# Fitting a Helical Minibinder to an ABC Transporter ATPase, One Edit at a Time

One lysine stands out in this binding site: it is the only positively charged side chain in a patch of mostly greasy, aromatic and acidic residues. The patch belongs to the ATPase component of an ABC-type Mn2+/Zn2+ transport system from Lactococcus chungangensis. Proteins of this family use ATP to power transport across membranes.

Target sequence: MRIFREVTFEIEHTKILDNVNLDIDSGINILQGKNGVGKSTLLKIILGMIPLEKGKILVHDKMGYVPDSSELYFGELTPQNLFTLLCDESQNKVKSVETMEKFINIFEFDSSILNKRIKKLSLGQIKKVMIVAGHLNVSSLILMDEPFSGLDSESLNRFIEFLNQSDITYLIVSHEMDISSLIVVNHFVLQSGKIEYFNE

Starting binder, an 80-residue minibinder: MSRIERFLASSERIYFARILFSAFKRAVKRGDKERALFLYRALIILLEDFDDGPFGDPETREEARKIFSEAIRIIDKLFS

Computed backbone of the complex, before any changes:
């Protein structure tokens, strides 16, 4: 899957990306790099949040997005409200509802969590809600920014098992090196505005 | 917060505001007035800081104002 070609993005005299190409394969693709190197910016460029002066985005399918942000975008909704509206927006509502039900079990959401306003949840619960939301209205690609950070070990293990069995392609930004049970098809490193292929 | 951090935060907020706005418009089209009003209130709260907040990018502020204005016009028509 071709994601972008010849992308350059510069802020305040710093090239975050310097004439970069990106291709990913079906399955789980991991992008690593130091905090502040531009990993989150790269995801936002793919999503079309940042206009480009140079280069071209080649992916146009409906993408899921799981942000690393602590910002409350859906704070007034309950998880049940949010999941229902995203399933209703999906091209395949039956599949979307099945995915929602799997995640409710994976993350052990009970009715008290599902019916509480998102702004009143813990940061870890909000992360789980946003992971689910990112899966409910997608075509074939999900972008995730630090999705493993802040998950309890049991939730993390069940989430990894789900990812390894998923037929969706993922591009995951993570600084964590210790996810050995994740079946990864590509490792990339973003450094000094360049993407390097790192074969394990 | 640096200028770039404010820009990235506002771009992300607009991305999620579009999701609420799409759901709001669907509720209106289906005649679900209670859901439309609920989503309208959630959308307005998400957008209310765009005028003077840390969102330093004129283009994202203009998009936020367009969504805000359109949502108000739709809700006024629905309940008029």
């Amino acid at each position: 899957m071709r994601i972008f070609r010849e992308v350059t993005f510069e802020i305040e005299h710093t090239k975050i990306l310097d004439n970069v190409n990106l291709d990913i394969d079906s399955g789980i693709n991991i992008l690593q790099g130091k905090n502040g190197v531009g990993k989150s910016t790269l995801l936002k460029i793919i999503l079309g949040m940042i206009p480009l002066e140079k280069g071209k985005i080649l992916v146009h399918d409906k993408m899921g997005y799981v942000p690393d942000s602590s910002e409350l975008y859906f704070g007034e909704l309950t998880p049940q409200n949010l999941f229902t509206l995203l399933c209703d927006e999906s091209q395949n509502k039956v599949k979307s509802v099945e995915t929602m039900e799997k995640f409710i079990n994976i993350f052990e959401f009970d009715s008290s969590i599902l019916n509480k306003r998102i702004k009143k949840l813990s940061l870890g619960q909000i992360k789980k809600v946003m992971i689910v939301a990112g899966h409910l209205n997608v075509s074939s690609l999900i972008l995730m920014d630090e999705p493993f950070s802040g998950l309890d070990s049991e939730s993390l293990n069940r989430f990894i098992e789900f990812l390894n069995q998923s037929d969706i392609t993922y591009l995951i930004v993570s600084h964590e090196m210790d996810i050995s049970s994740l079946i990864v098809v590509n490792h990339f490193v973003l450094q000094s505005g360049k993407i390097e292929y790192f074969n394990e | 917060m640096s200028r770039i951090e404010r820009f990235l935060a506002s771009s992300e907020r607009i991305y999620f505001a579009r999701i609420l706005f799409s759901a709001f418009k669907r509720a209106v089209k289906r005649g679900d007035k209670e859901r439309a009003l609920f989503l309208y209130r959630a959308l307005i709260i998400l957008l209310e800081d765009f005028d003077d907040g840390p969102f330093g990018d004129p283009e994202t502020r203009e998009e936020a104002r367009k969504i805000f204005s359109e949502a108000i016009r739709i809700i006024d028509k629905l309940f008029s």

The lysine is the target's Lys44. In the starting model, the binder's helix 1 places Glu12 against it, with Phe16 nearby among Tyr65, Pro67, Tyr73, Phe74 and Met130 of the target. Helix 2 adds contacts around the target's Leu77 and Asn81.

All structures and binding outcomes here are computed, not measured, and only experiments could confirm them. Each candidate is compared with the current lead, and its edits carry forward only if it is predicted to bind better.

## 1. R3Q + I4K + L8Q + I19L

All four positions lie on helix 1. In the lead, Arg3 sits at the edge of contact with the target's Glu12, Ile4 packs against Ile11, Leu8 covers Lys44 and Ile50, and Ile19 grazes Leu85 and Leu86.

In this candidate, the interaction with the target is predicted to be greatly weakened, so the lead stands. Lys4 still lies against Ile11, and Leu19 packs on Leu86. Gln8 gains a hydrogen bond to Thr41 but gives up Lys44 and Ile50. A likely factor is the placing of charged or polar groups where greasy ones had been, though the edits can't be separated.

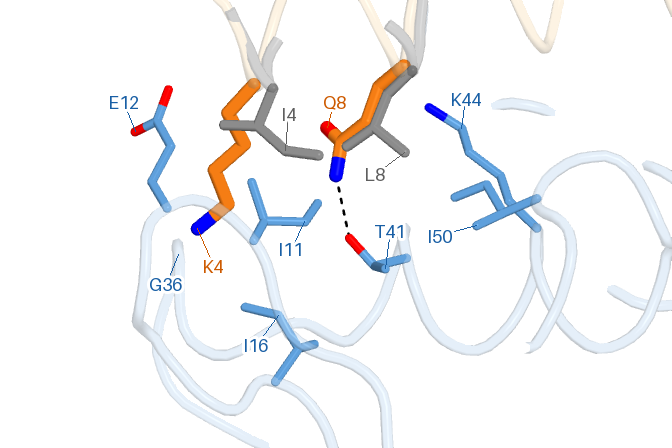
Close-up of I4K and L8Q, with the old side chains in gray, the new ones in orange and target residues, including Ile11, Thr41, Lys44 and Ile50, in blue. In every panel, a dashed line is a polar contact in that particular model; the text follows the consensus of the predictions, so the two can differ.

## 2. Y15E + F16L + L20V + F38L

Tyr15 packs on the target's Leu47, Met49 and Tyr65. Phe16 touches Tyr65, Pro67, Tyr73, Phe74 and Met130. Leu20 rests on Phe74, and Phe38, on helix 2, covers Leu77 and Asn81.

The computed verdict on this candidate is strongly detrimental, and nothing is carried forward. The model finds no dependable placement for it, so new contacts can't be read. Three greasy side chains shrink and a fourth becomes charged, which probably costs apolar contact.

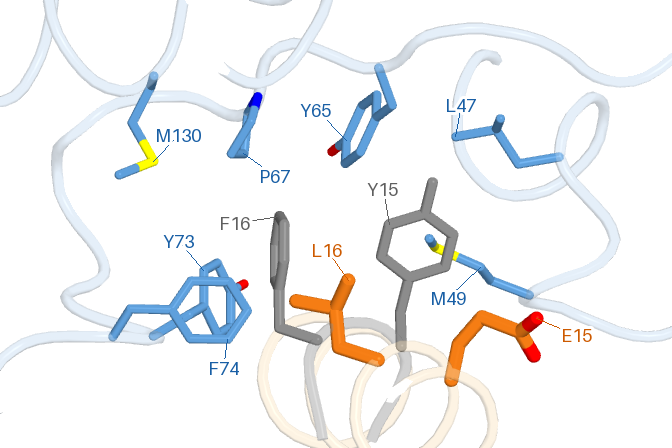
Close-up of Y15E and F16L beside the target's Leu47, Met49, Tyr65, Pro67, Tyr73, Phe74 and Met130.

## 3. F7V + L8E + E12F + I19W

Phe7 packs on the target's Ile50, Leu8 on Lys44 and Ile50. Glu12 forms a salt bridge with Lys44 and hydrogen bonds to Tyr65, Ser69 and Tyr73. Ile19 only grazes Leu85 and Leu86.

When these edits enter the current lead, predicted binding declines sharply; the lead is kept. Val7 holds Ile50, Glu8 hydrogen-bonds to Thr41, and Trp19 packs on Leu85, Leu86 and Glu89. Phe12 gains greasy neighbors, including Pro67 and Phe74, but cannot form a salt bridge with Lys44, which may contribute to the loss. The binder also shifts, and its Arg13 loses a salt bridge with the target's Glu71.

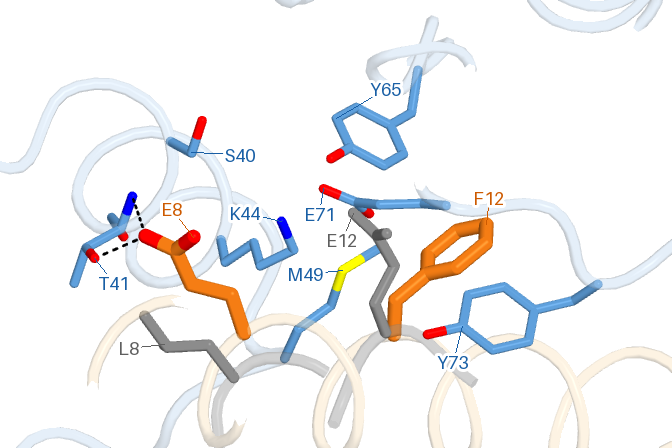
Close-up of L8E and E12F near the target's Ser40, Thr41, Lys44, Met49, Tyr65, Glu71 and Tyr73.

## 4. A42Y

Ala42, on helix 2, lies just within reach of the target's Glu76 and Leu77.

Put A42Y into the binder, and predicted affinity for the target falls by a large margin. The edit is dropped. Tyr42 does pack on both Glu76 and Leu77, yet elsewhere Glu12 loses its salt bridge with Lys44 and Phe16 loses Met130. The bulkier side chain may not fit without disturbing these contacts.

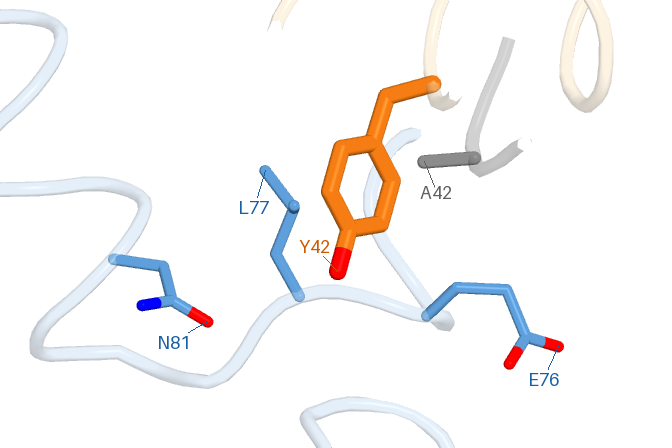
Close-up of A42Y with the target's Glu76, Leu77 and Asn81.

## 5. I4F

Ile4, near the start of helix 1, packs on the target's Ile11.

I4F on this target: a probable improvement, of clear but not dramatic size. Phe4 now reaches Phe9 as well as Ile11, and the binder's Arg30 gains a salt bridge with the target's Asp88. The larger aromatic side chain likely covers more of the greasy surface. I4F is carried forward into the current lead.

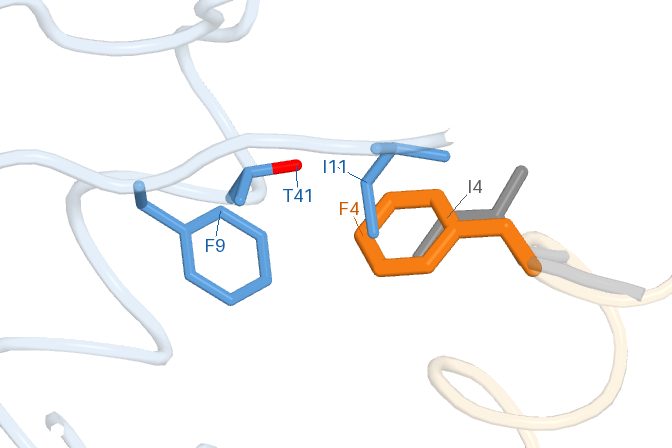
Close-up of I4F facing the target's Phe9, Ile11 and Thr41.

## 6. F4I + F7Q + F16H + A42L

Phe4 packs on the target's Phe9 and Ile11, Phe7 on Ile50, and Phe16 on Tyr65, Pro67, Tyr73, Phe74 and Met130. Ala42 grazes Glu76 and Leu77.

In terms of binding the target, this candidate is predicted to be far inferior to the current lead, which stays unchanged. Ile4 loses Phe9, Gln7 has no steady target contact, and His16 keeps only Phe74. Leu42 packs on Leu77, and the binder shifts. Replacing Phe16 with a smaller, more polar side chain plausibly hurts, but it is only one edit of four.

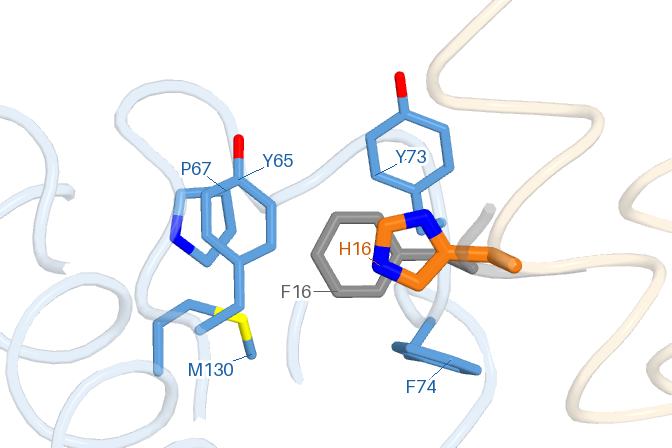
Close-up of F16H among the target's Tyr65, Pro67, Tyr73, Phe74 and Met130.

## 7. F7Y + E12K + R13F + L46I

Phe7 packs on the target's Ile50. Glu12 pairs with Lys44 and hydrogen-bonds to Tyr65 and Tyr73. Arg13 forms a salt bridge with Glu71, and Leu46, on helix 2, packs on Tyr73.

In this candidate, the interaction with the target is predicted to be weakened severely, and the lead remains as it was. No trustworthy placement emerges, so the new contacts are unknown. E12K swaps an attractive charge for one that would repel Lys44, a likely contributor.

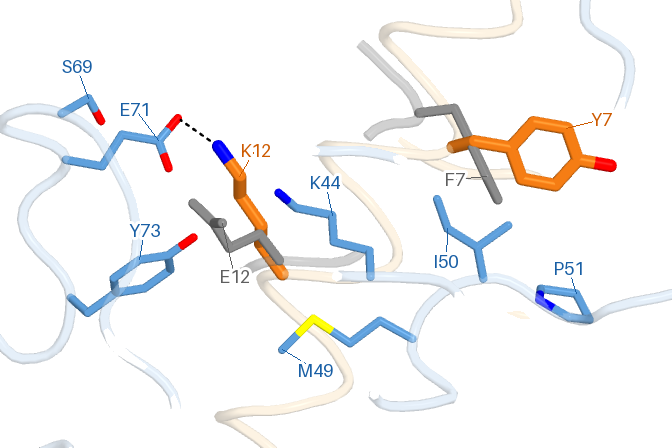
Close-up of F7Y and E12K with the target's Lys44, Met49, Ile50, Pro51, Ser69, Glu71 and Tyr73.

## 8. S11M + E12A + Y15K + R26M

Ser11 packs on the target's Met49, and Glu12 pairs with Lys44. Tyr15 covers Leu47, Met49 and Tyr65. Arg26 forms a salt bridge with Glu89 and also touches Asp88.

The predicted verdict is heavily detrimental, so none of these edits stays. Again the model gives no reliable placement. E12A and R26M both remove charges that had opposite partners on the target, which probably matters, though their separate effects remain hidden.

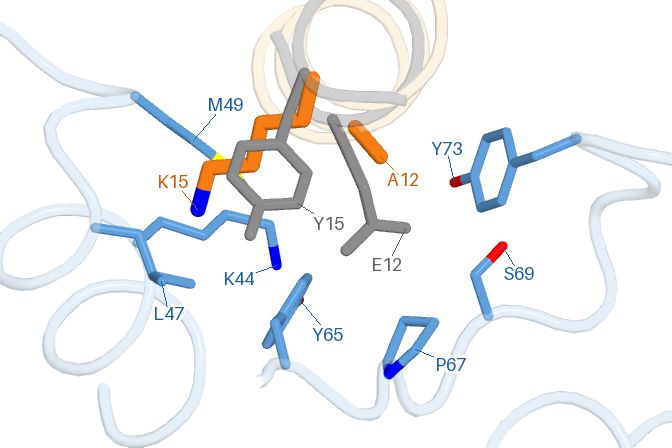
Close-up of E12A and Y15K, laid onto the earlier design's pose, near the target's Lys44, Leu47, Met49, Tyr65, Pro67, Ser69 and Tyr73.

## 9. F7L + S11L + E12I + Y15V

The lead's Phe7 sits on the target's Ile50 and Ser11 on Met49. Glu12 holds Lys44, Tyr65 and Tyr73, while Tyr15 packs on Leu47, Met49 and Tyr65.

With these edits in the current lead, binding is predicted to decline steeply; the lead survives. Its placement is too uncertain to describe new contacts. Ile12 carries no charge to pair with Lys44, a plausible part of the cost.

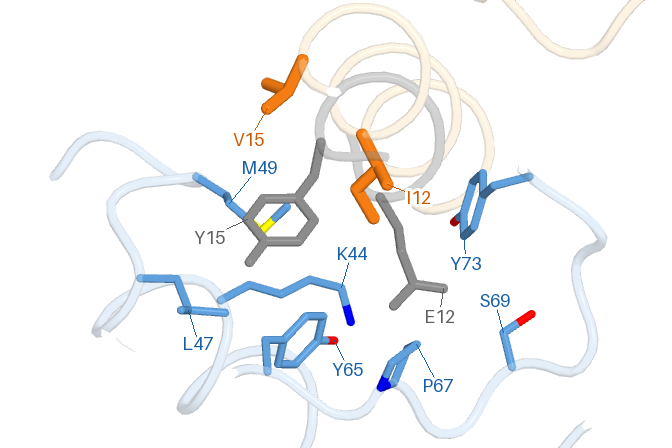
Close-up of E12I and Y15V beside the target's Lys44, Leu47, Met49, Tyr65, Pro67, Ser69 and Tyr73.

## 10. F4L + L8I + F38Y + L46V

Phe4 packs on the target's Phe9 and Ile11, Leu8 on Lys44 and Ile50, Phe38 on Leu77 and Asn81, and Leu46 on Tyr73.

Put these four edits into the binder, and predicted affinity for the target falls plainly, so the lead is retained. Ile8 adds Thr41, Tyr38 adds a hydrogen bond to the backbone of Asn81, and Val46 keeps Tyr73. Leu4, however, loses Phe9, perhaps because it is smaller than Phe. The binder also shifts, and both Glu12 and Tyr15 lose packing on Tyr65.

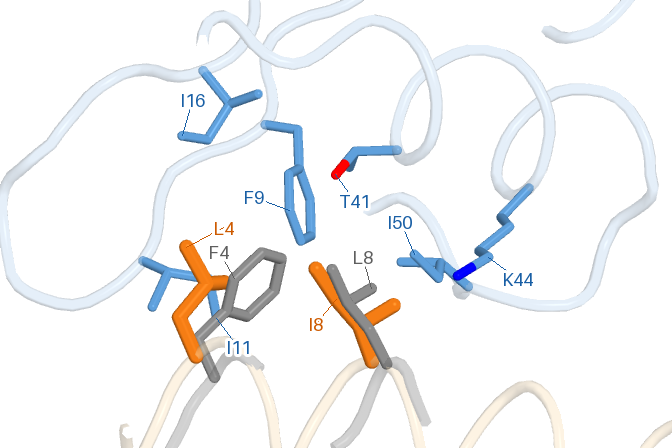
Close-up of F4L and L8I with the target's Phe9, Ile11, Ile16, Thr41, Lys44 and Ile50.

## 11. I45A

Ile45, on helix 2, packs on the target's Glu76.

I45A on this target: a probable wash. Ala45 merely skims Glu76. A greasy side chain beside an acidic one may contribute little here, so trimming it costs little. The edit is not carried forward.

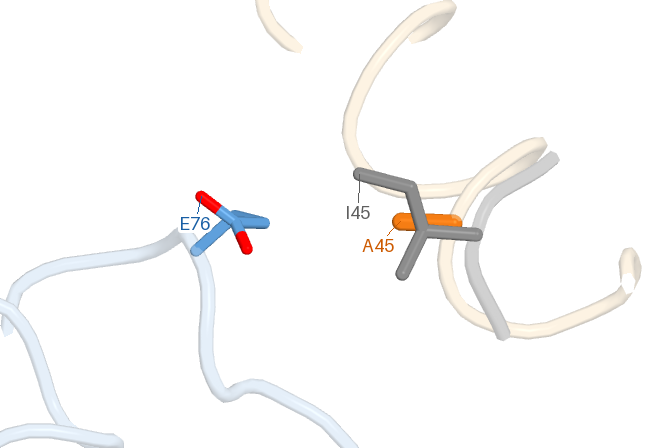
Close-up of I45A beside the target's Glu76.

## 12. E12Y

Glu12 forms a salt bridge with the target's Lys44, packs on Met49, Tyr65 and Tyr73, and hydrogen-bonds to both tyrosines.

In terms of binding the target, E12Y presumably makes the binder far inferior to the current lead, which keeps Glu12. Tyr12 packs on Tyr65, Pro67, Glu71 and Tyr73, but without a negative charge it cannot replace the salt bridge. That likely explains part of the loss. The binder also shifts, and Phe16 loses Tyr65, Pro67 and Met130.

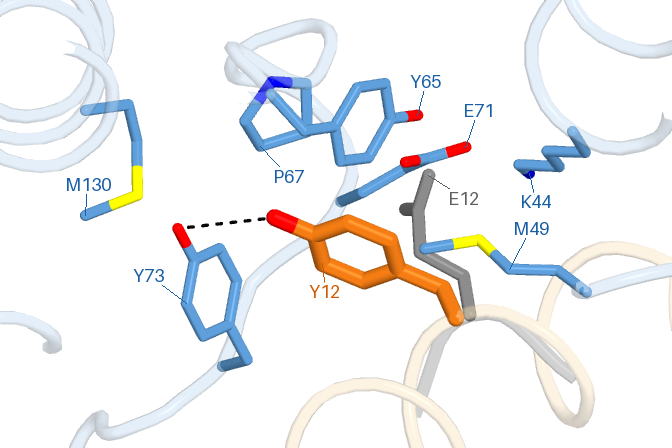
Close-up of E12Y among the target's Lys44, Met49, Tyr65, Pro67, Glu71, Tyr73 and Met130.

## 13. F4V + F7Y + E12D + L20S

Phe4 packs on the target's Phe9 and Ile11, Phe7 on Ile50, and Leu20 on Phe74 and Leu77. Glu12 pairs with Lys44.

In this candidate, the interaction with the target is predicted to be much weaker, and the lead holds. Asp12 retains the salt bridge and both tyrosine hydrogen bonds but loses Met49. Tyr7 keeps Ile50, Val4 loses Phe9, and Ser20 barely reaches Phe74. The reduced greasy surface at positions 4 and 20 is a likely contributor.

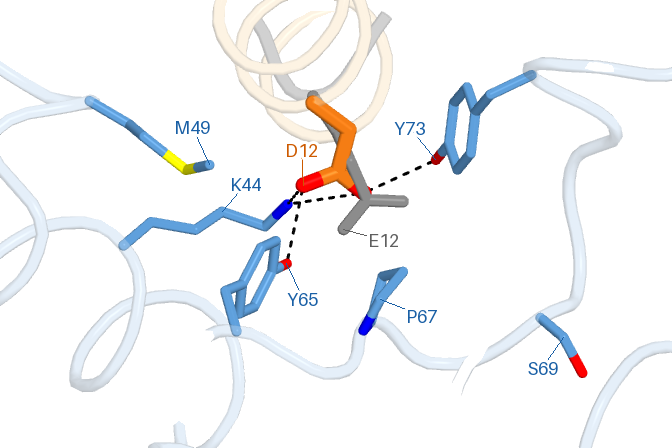
Close-up of E12D near the target's Lys44, Met49, Tyr65, Pro67, Ser69 and Tyr73.

## 14. F7A

Phe7 packs on the target's Ile50.

The computed verdict on F7A is detrimental, by a plain margin, and Phe7 stays in the lead. Ala7 makes no steady target contact, probably because it is too small. Glu12 also loses its salt bridge with Lys44, although Arg35 gains one with Asp88.

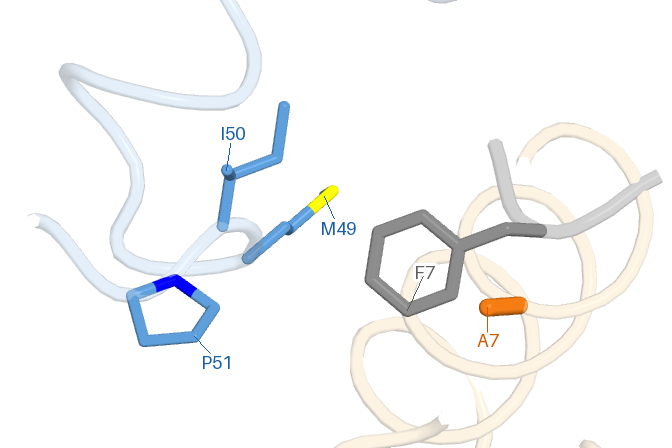
Close-up of F7A with the target's Met49, Ile50 and Pro51.

## 15. F7Y + S11V + L46D + D57S

Phe7 packs on the target's Ile50, Ser11 on Met49, and Leu46 on Tyr73. Asp57, in a loop, has no steady target contact.

When these edits enter the current lead, predicted binding improves by a plain margin. Tyr7 and Val11 keep their neighbors, while Asp46 exchanges Tyr73 for a hydrogen bond to the backbone of Phe74. Ser57 still touches nothing steadily, and Leu8 loses Ile50. Val11 offers a greasier surface to Met49, which may help, but the gain belongs to the set. All four edits are carried forward.

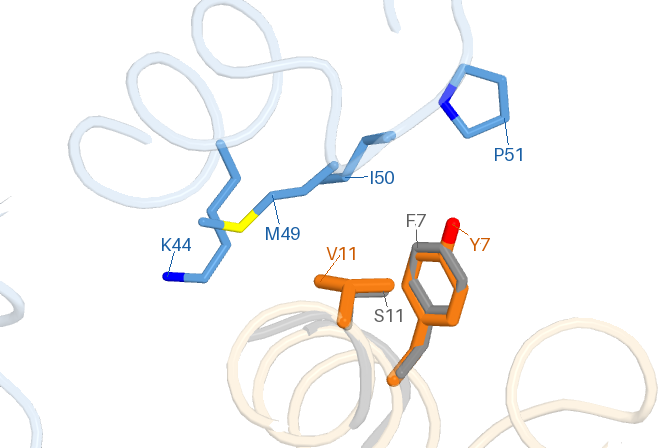
Close-up of F7Y and S11V beside the target's Lys44, Met49, Ile50 and Pro51.

## 16. F16R + I19V + R35E + L39I

Phe16 packs on the target's Tyr65, Pro67, Tyr73, Phe74 and Met130, and Ile19 on Phe74. On helix 2, Arg35 grazes Thr84, Leu85 and Asp88, and Leu39 grazes Leu85.

Put these edits into the binder, and predicted affinity for the target falls drastically; all four are discarded. Arg16 keeps only Tyr73 and Phe74, Val19 loses steady contact, and Ile39 packs on Leu85. Glu35 sits near Asp88, where like charges likely repel. Asp46 also loses its hydrogen bond to Phe74.

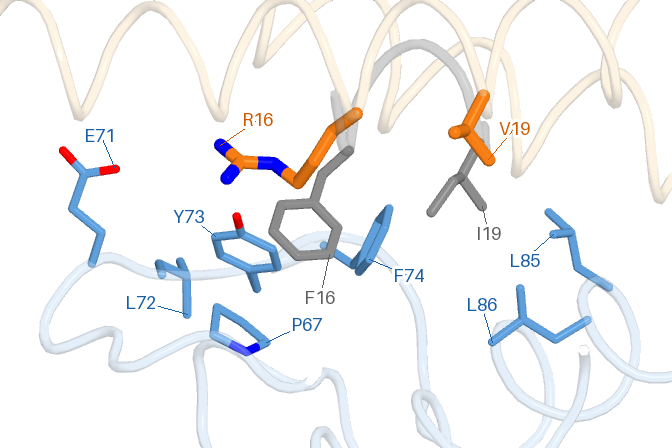
Close-up of F16R and I19V with the target's Pro67, Glu71, Leu72, Tyr73, Phe74, Leu85 and Leu86.

## The best design and what this target wants

The overall best is the candidate from trial 15, which combines I4F with F7Y, S11V, L46D and D57S. It is predicted to bind better than the starting design.

Final binder: MSRFERYLASVERIYFARILFSAFKRAVKRGDKERALFLYRALIIDLEDFDDGPFGSPETREEARKIFSEAIRIIDKLFS

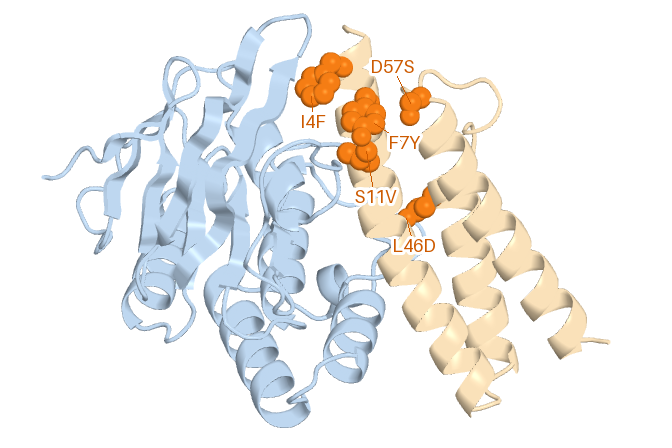
The whole final complex, with the target in pale blue, the binder in pale orange and the side chains that differ from the start as orange spheres.

The predictions favor a negative charge at binder position 12, facing the target's Lys44. Tyrosine there fails on its own, and every bundle that removes the charge fares badly. Aspartate keeps the salt bridge, but its own effect is unresolved.

Position 4 favors a large aromatic side chain against Phe9 and Ile11. Position 7 needs enough size to reach Ile50: alanine alone is worse, while tyrosine is accepted in the best design. Phe16 appears valuable in its greasy, aromatic surroundings, since leucine, histidine and arginine all appear in losing sets, though never alone. Tyr15 and Leu20 carry the same kind of tentative support.

On helix 2, avoid tyrosine at position 42. Position 45 tolerates trimming, and aspartate at 46 is compatible with improvement, though not proven to cause it. Near the target's Asp88 and Glu89, positive charge looks the safer choice, but that advice too rests on edits tested together.